Side chains at the interface of a minibinder and a heme-degrading monooxygenase

An asparagine on one strand of the target, a heme-degrading monooxygenase from Paenibacillaceae, offers both its backbone and its side chain for hydrogen bonding, right beside a broad nonpolar surface. An 84-residue minibinder spans this site. All structures and binding effects described here are computed, not measured.

Target sequence: MIIVTNTIQVKLGYGGFIRERFKTPKNVHTFPGFVRMELLQTESLEDHEEYQVCTTWDNKKAFDAWVQSDSFSHAHAERKEGDNSEMVIANKITLHEVIVSHLPAVSLESN

Starting binder sequence: SEEEDLEFEEIIDAAKIIVKSEPNYDKESVEFARRLLRMAEEGGYEDKETRKEVRKEVREYRKEKGPDSEFFINLPFIAFIFGN

Predicted starting complex, target first:
């Protein structure tokens, strides 16, 4: 099981587009081996905003198949005027293998 | 075509963000991103032949480096953020 995280720093006041974009999963959640997607916002920042788009996959093969598909690479809506990169200060993509995981003390059996 | 223009715009968005994110990525990927931006600046962002050359350069680099390059991992994720 792997977690791929895109950490995105944006100019203060410009995070609305990220929060709006990820209100719907669009199609990523339909791919084989998808486990979940989460949008996180880092707390207690003063000079910028920071978000993490975290996707969890069964394995790297599942993630690679999604990355190589056409469905995640295109904007279906009309592109807005202006420079999309202008709102973004920086990004960083990290991949982690889940080495150890624990469930709640009251675990449910697989249904 | 609209698909070719979208591809170019995604490449430029990614290149700009990767350059802004320089400490986070390997030197080769950042240098490639800078090269793409220089090509676009010198030839003109709206020039049809320049846009074609930039797209060709990315396709050739993908064949050479494969999907493991940090540039090509980032390209789709940046497009994913702006997918509206």
């Amino acid at each position: 099981m792997i977690i791929v995280t895109n950490t995105i720093q944006v100019k203060l006041g410009y995070g609305g587009f990220i929060r709006e974009r990820f209100k719907t999963p669009k199609n990523v959640h339909t791919f084989p081996g998808f486990v979940r997607m989460e949008l996180l916002q880092t707390e207690s920042l003063e000079d910028h905003e920071e978000y993490q788009v975290c996707t969890t996959w069964d394995n790297k093969k599942a993630f690679d198949a999604w990355v190589q598909s056409d469905s995640f690479s295109h904007a279906h809506a009309e592109r807005k005027e202006g420079d999309n990169s202008e709102m973004v200060i920086a990004n960083k993509i990290t991949l982690h293998e889940v080495i150890v995981s624990h469930l709640p003390a009251v675990s449910l059996e697989s249904n | 075509s609209e698909e070719e223009d979208l591809e170019f715009e995604e490449i430029i968005d990614a290149a700009k963000i990767i350059v802004k994110s320089e400490p986070n990525y390997d030197k080769e990927s950042v240098e490639f991103a800078r090269r793409l931006l220089r090509m676009a600046e010198e030839g003109g962002y709206e020039d049809k032949e320049t846009r074609k050359e930039v797209r060709k350069e990315v396709r050739e680099y993908r064949k050479e480096k494969g999907p493991d390059s940090e540039f090509f991992i980032n390209l789709p994720f940046i497009a994913f953020i702006f997918g509206n």

The asparagine is target Asn91, and it forms hydrogen bonds with binder Ser21, Asn24, Tyr25 and Asn74. The binder's first helix makes largely polar contacts, while its fourth lays Phe77, Phe80, Ile81 and Phe82 against mostly hydrophobic target residues. Each variant is made from the running best, initially the starting design, and compared with it.

The predicted interaction between the target and the F77I/I81Y variant suffers. In the fourth helix, Ile77 keeps target Phe63 and Ile93 but trades Val4 and Trp66 for Val67. Tyr81 leaves target Ile8 and Phe17 for Asn6, Phe22 and Val53, and the binder shifts. Redistributing bulk along this helix may spoil its seating.

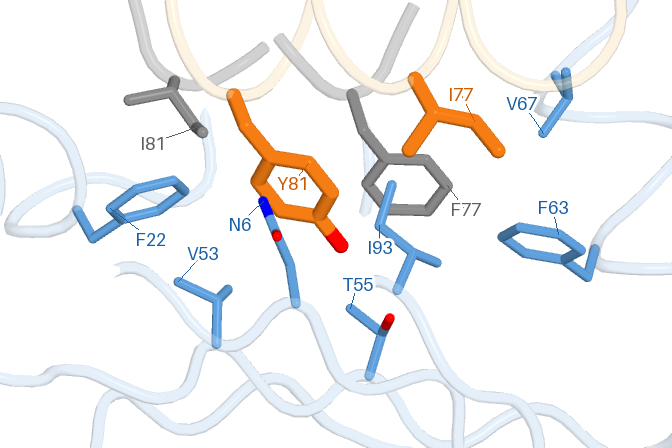
F77I/I81Y, with old side chains in gray and new ones in orange, near target Asn6, Phe22, Phe63 and Ile93 in blue. These views use one predicted model apiece and draw its polar contacts as dashes; the discussion ignores those that don't recur across predictions.

For N24Q/N74H, the prediction is that binding is down. Gln24, in the first helix, still rests on target Lys92, and His74, in the fourth, on target Ile93, but both lose their hydrogen bonds to Asn91. The larger side chains may fit poorly against this strand.

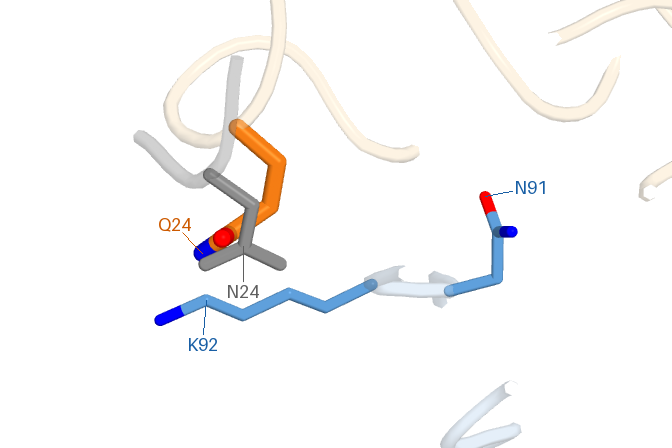
N24Q beside target Asn91 and Lys92.

With S21A/N84R, the binder is expected to hold the target far less firmly. Ala21 still touches target Ala90 but lacks the hydroxyl that bonded to Asn91. At the binder's tail, Arg84 replaces glancing contacts with a backbone hydrogen bond to target Lys26 and packing against Glu78. The missing hydroxyl is a plausible cause, though the pair does not isolate it.

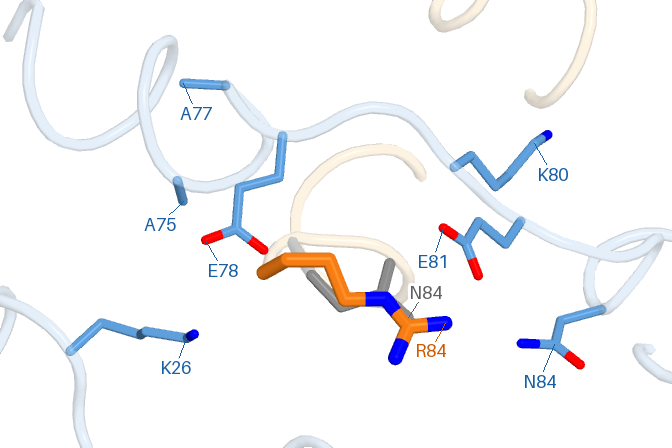
Binder mutation N84R near target Lys26, Glu78 and Lys80.

With K20W/N24D in place, the binder falls far short of the running best in predicted binding. In the first helix, Lys20 had bonded to the backbone of target Ser85 and Val88, and Asn24 to that of Asn91. Tryptophan cannot mimic lysine's flexible amine, and aspartate lacks an amide donor. This variant cannot be placed reliably on the target, so these explanations are tentative.

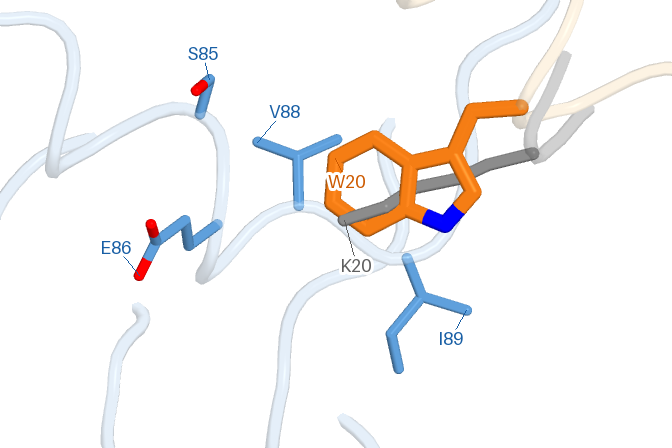
K20W beside target Ser85, Glu86, Val88 and Ile89.

Under S21L, computed affinity for the target goes down sharply, again without a dependable bound structure. This single mutation shows that binder position 21 is sensitive in its own right. Serine fits against target Ala90 while bonding to Asn91, whereas leucine has no hydroxyl and probably needs more room than the strand allows.

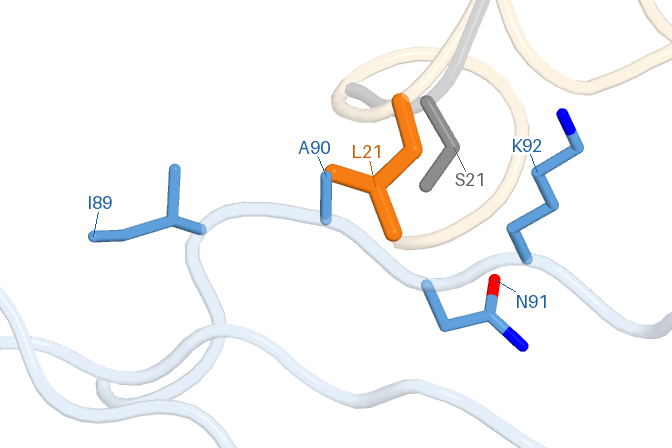
S21L, laid onto the earlier design's pose, beside target Ala90, Asn91 and Lys92.

The modelled interaction between the target and the K20M/F80S variant suffers badly, and its bound arrangement is uncertain. Methionine lacks the amine that reached the target backbone. Serine removes a fourth-helix ring that lay against target Arg21, Phe22, Val28, Met37 and Trp66. Either loss could be responsible.

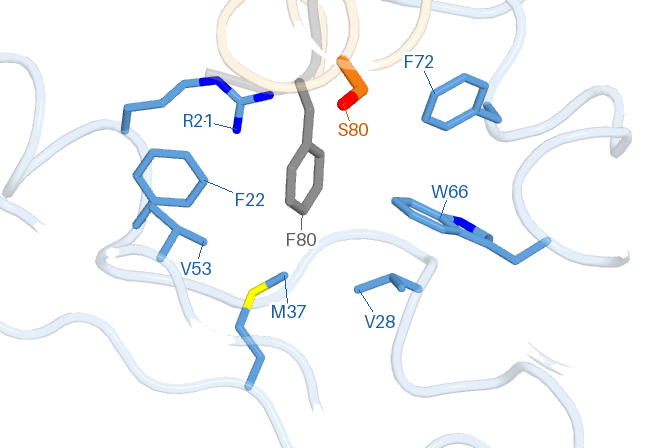
F80S among target Arg21, Phe22, Val28, Met37 and Trp66.

For Y25F/A79G, predicted binding is essentially flat. In a binder loop, Phe25 still leans on target Asn91 without the tyrosine's hydrogen bond, which suggests that this bond is dispensable. Neither alanine nor glycine at binder position 79 makes a lasting contact.

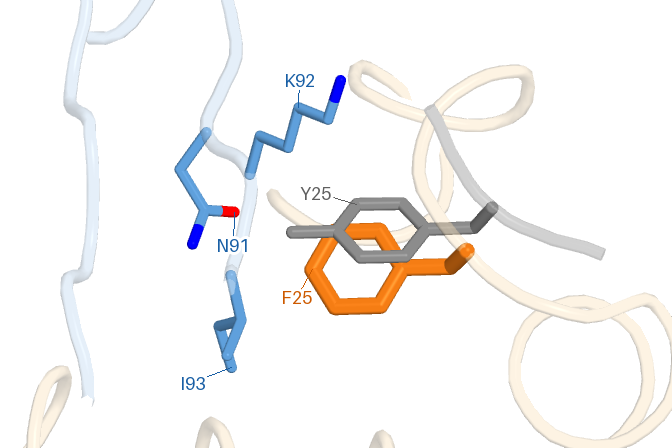
Y25F beside target Asn91, Lys92 and Ile93.

With P76L/A79Y, the binder is predicted to hold the target more firmly. Pro76 touched target Phe72, whereas Leu76 meets Trp66 and Val67; Tyr79 only grazes target Ser71 and His74. New nonpolar packing may help, as may removing a proline from the fourth helix, but the two mutations cannot be judged separately. Both are carried forward.

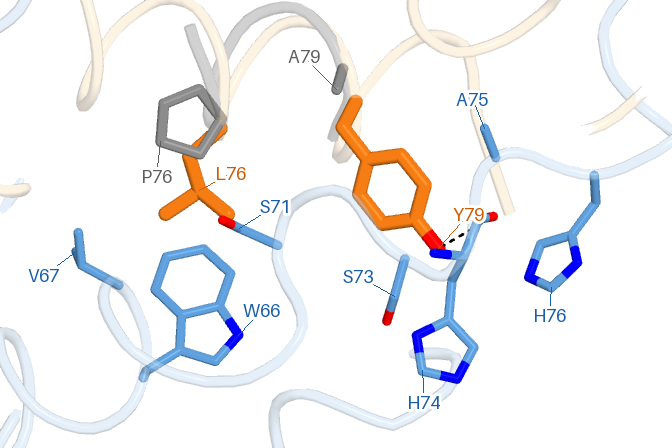
P76L/A79Y near target Trp66, Val67, Ser71 and His74.

With E10L in place, the binder outperforms the running best in predicted binding. Neither side chain at this first-helix position touches the target consistently, so local contacts do not explain the gain. Elsewhere, binder Arg62 gains a bond to the backbone of target Gln68, and binder Phe77 exchanges target Trp66 for Val53. E10L is kept.

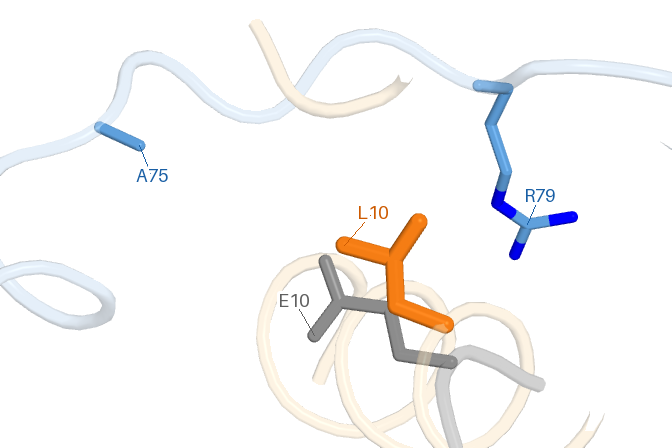
E10L with target Ala75 and Arg79.

Under L75I/L76W, expected affinity goes down. In the fourth helix, Ile75 nearly loses the contact that leucine made with target Phe72, while Trp76 reaches that ring in addition to Trp66 and Val67. The indole may be too bulky, or the beta-branched isoleucine may suit the helix less well.

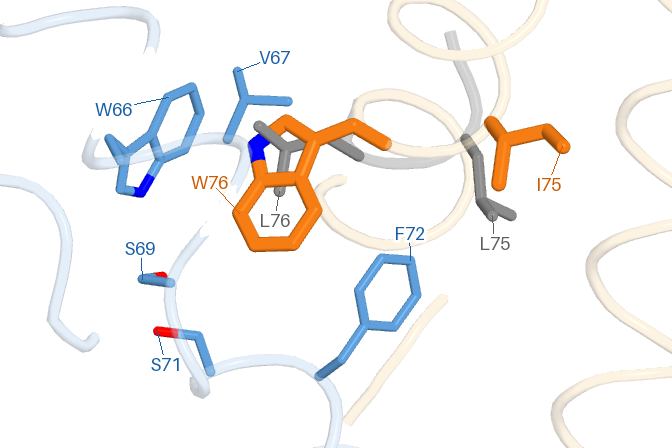
L75I/L76W near target Trp66, Val67 and Phe72.

The computed interaction between the target and the N74Y variant suffers greatly. Binder Tyr74 lies against target Asn91 and Ile93 but gives up the hydrogen bond to Asn91. A large ring probably crowds a spot that accommodates a compact polar group.

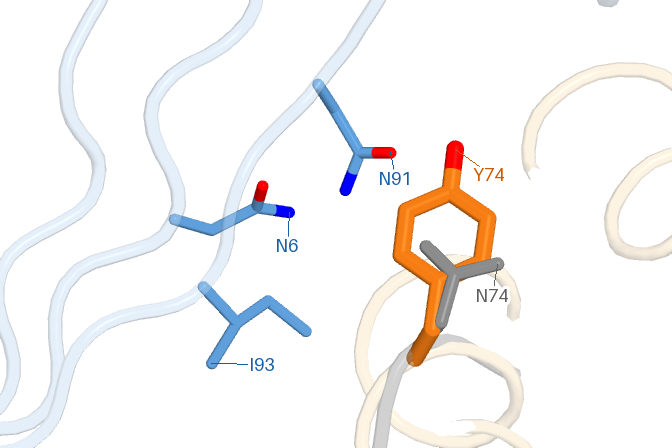
N74Y beside target Asn6, Asn91 and Ile93.

For E2I, the forecast is that binding stays about level. Glu2, at the start of the binder's first helix, only brushes target Ala77, and isoleucine finds no regular partner. The position seems too peripheral for its chemistry to matter much.

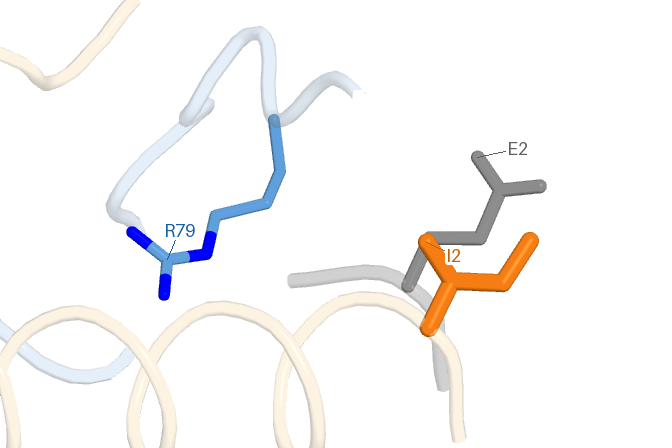
E2I with target Arg79.

With Y79F/F82T, the binder is modelled as holding the target much less firmly. In the running best, binder Tyr79 rests on target Phe72 and Ala75 and bonds to the Ala75 backbone; phenylalanine extends the packing but loses the bond. Thr82 bonds to target Arg79 while surrendering the ring's contacts with target Phe17, Asn84 and Met87. Lost nonpolar burial, the lost hydroxyl or both may account for the drop.

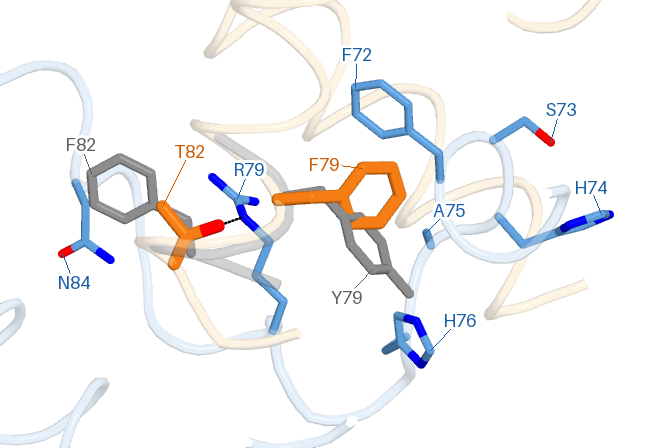
Y79F/F82T near target Phe72, Ala75, Arg79 and Asn84.

With L6E in place, the binder roughly matches the running best in computed binding. Leu6, in the first helix, sits against target Ala77, while glutamate only skims Ala77 and Lys80. That packing appears to contribute little.

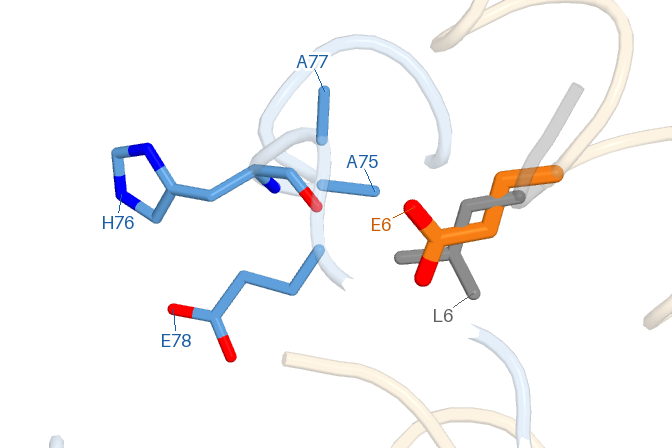
L6E near target Ala75, His76, Ala77 and Glu78.

Under K20T/Y79W, predicted affinity falls steeply. The shorter Thr20 bonds to the backbone of target Ile89 instead of Ser85 and Val88. Trp79 touches target Ser71 and Phe72 but loses the bond to Ala75. Every variant replacing binder Lys20 fares badly, which implicates the lysine, although each carries a second mutation.

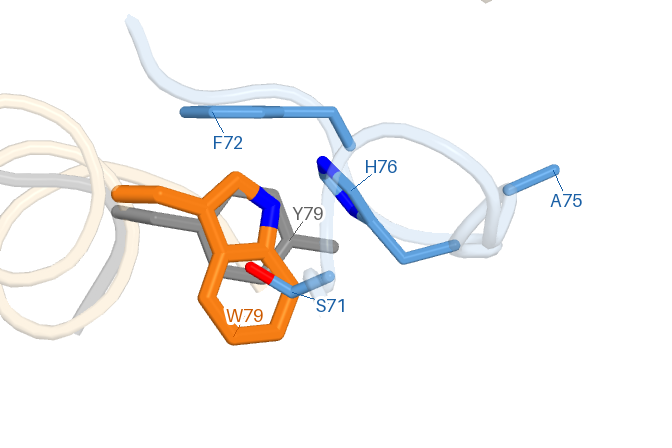
Y79W near target Ser71, Phe72, Ala75 and His76.

The predicted interaction between the target and the L76A/F80L variant benefits. Ala76 keeps target Trp66 and releases Val67. Leu80 retains target Phe22, Val28, Met37 and Trp66, loses Val53, and makes a backbone hydrogen bond to Arg21. Smaller nonpolar side chains may let the fourth helix settle more comfortably. The pair is carried forward.

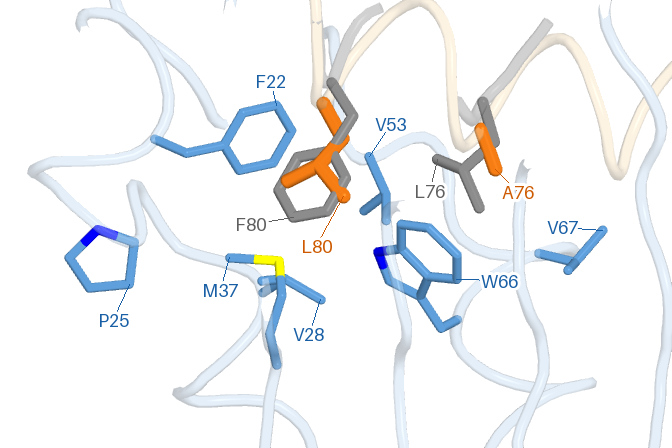
L76A/F80L among target Phe22, Val28, Met37, Trp66 and Val67.

For E46Q/N74S, modelled binding is about flat. Gln46, in a binder loop, loses the salt bridge to target Arg79. Ser74 loses the bond to target Asn91 and scarcely reaches Ile93. Neither interaction seems essential here, so the earlier penalty for Tyr74 more likely reflects bulk than a missing hydrogen bond.

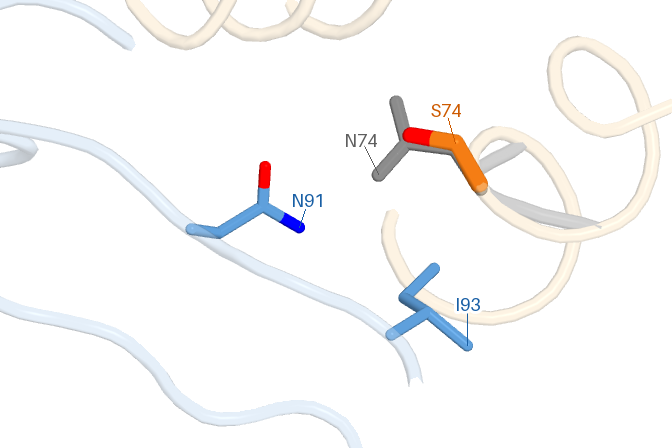
N74S beside target Asn91 and Ile93.

With A76I/G83L, the binder is expected to hold the target about as firmly. Ile76 adds target Val67 to its contact with Trp66. Leu83, in the binder's tail, keeps the backbone bond to target Arg21 and adds Phe72 and Ala75. Binder Glu9 and Glu46 meanwhile lose interactions with target Arg79, perhaps offsetting the extra packing. Neither mutation is kept.

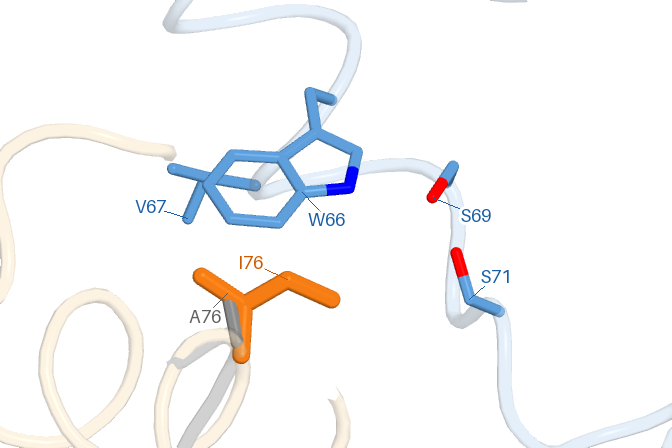
A76I near target Trp66, Val67, Ser69 and Ser71.

The best design overall is E10L/P76A/A79Y/F80L relative to the start, and it is predicted to bind far better. In its confidently modelled interface, binder Leu10 and Tyr79 both rest on target Phe72.

Final binder sequence: SEEEDLEFELIIDAAKIIVKSEPNYDKESVEFARRLLRMAEEGGYEDKETRKEVRKEVREYRKEKGPDSEFFINLAFIYLIFGN

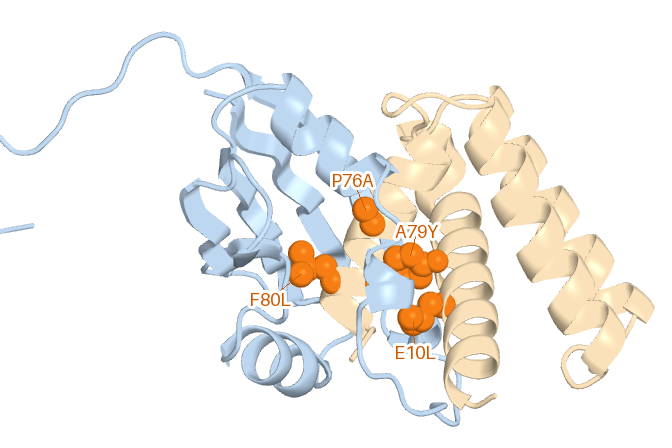
The final complex, with the target in pale blue, the binder in pale orange and the side chains that differ from the start as orange spheres.

The predictions favor a binder that meets the target's strand around Asn91 with well-fitted polar groups. Serine suits binder position 21, and a compact residue such as asparagine or serine suits 74; leucine at the former and tyrosine at the latter are each strongly disfavored. Binder Lys20 and Asn24, which bond to the target backbone, also appear worth keeping, though that evidence comes from paired mutations.

Against the target's hydrophobic surface, the predictions favor a fourth helix with aromatic rings at 77 and 82, isoleucine at 81, tyrosine at 79, a nonpolar residue such as leucine at 80 and a small or medium aliphatic residue at 76, supported by leucine at 10 in the first helix. Binder positions 2, 6, 25, 46 and 83 tolerate the substitutions tried. The combinations to avoid are those that put small polar residues at 80 or 82, or large aromatic rings at 76 or 81.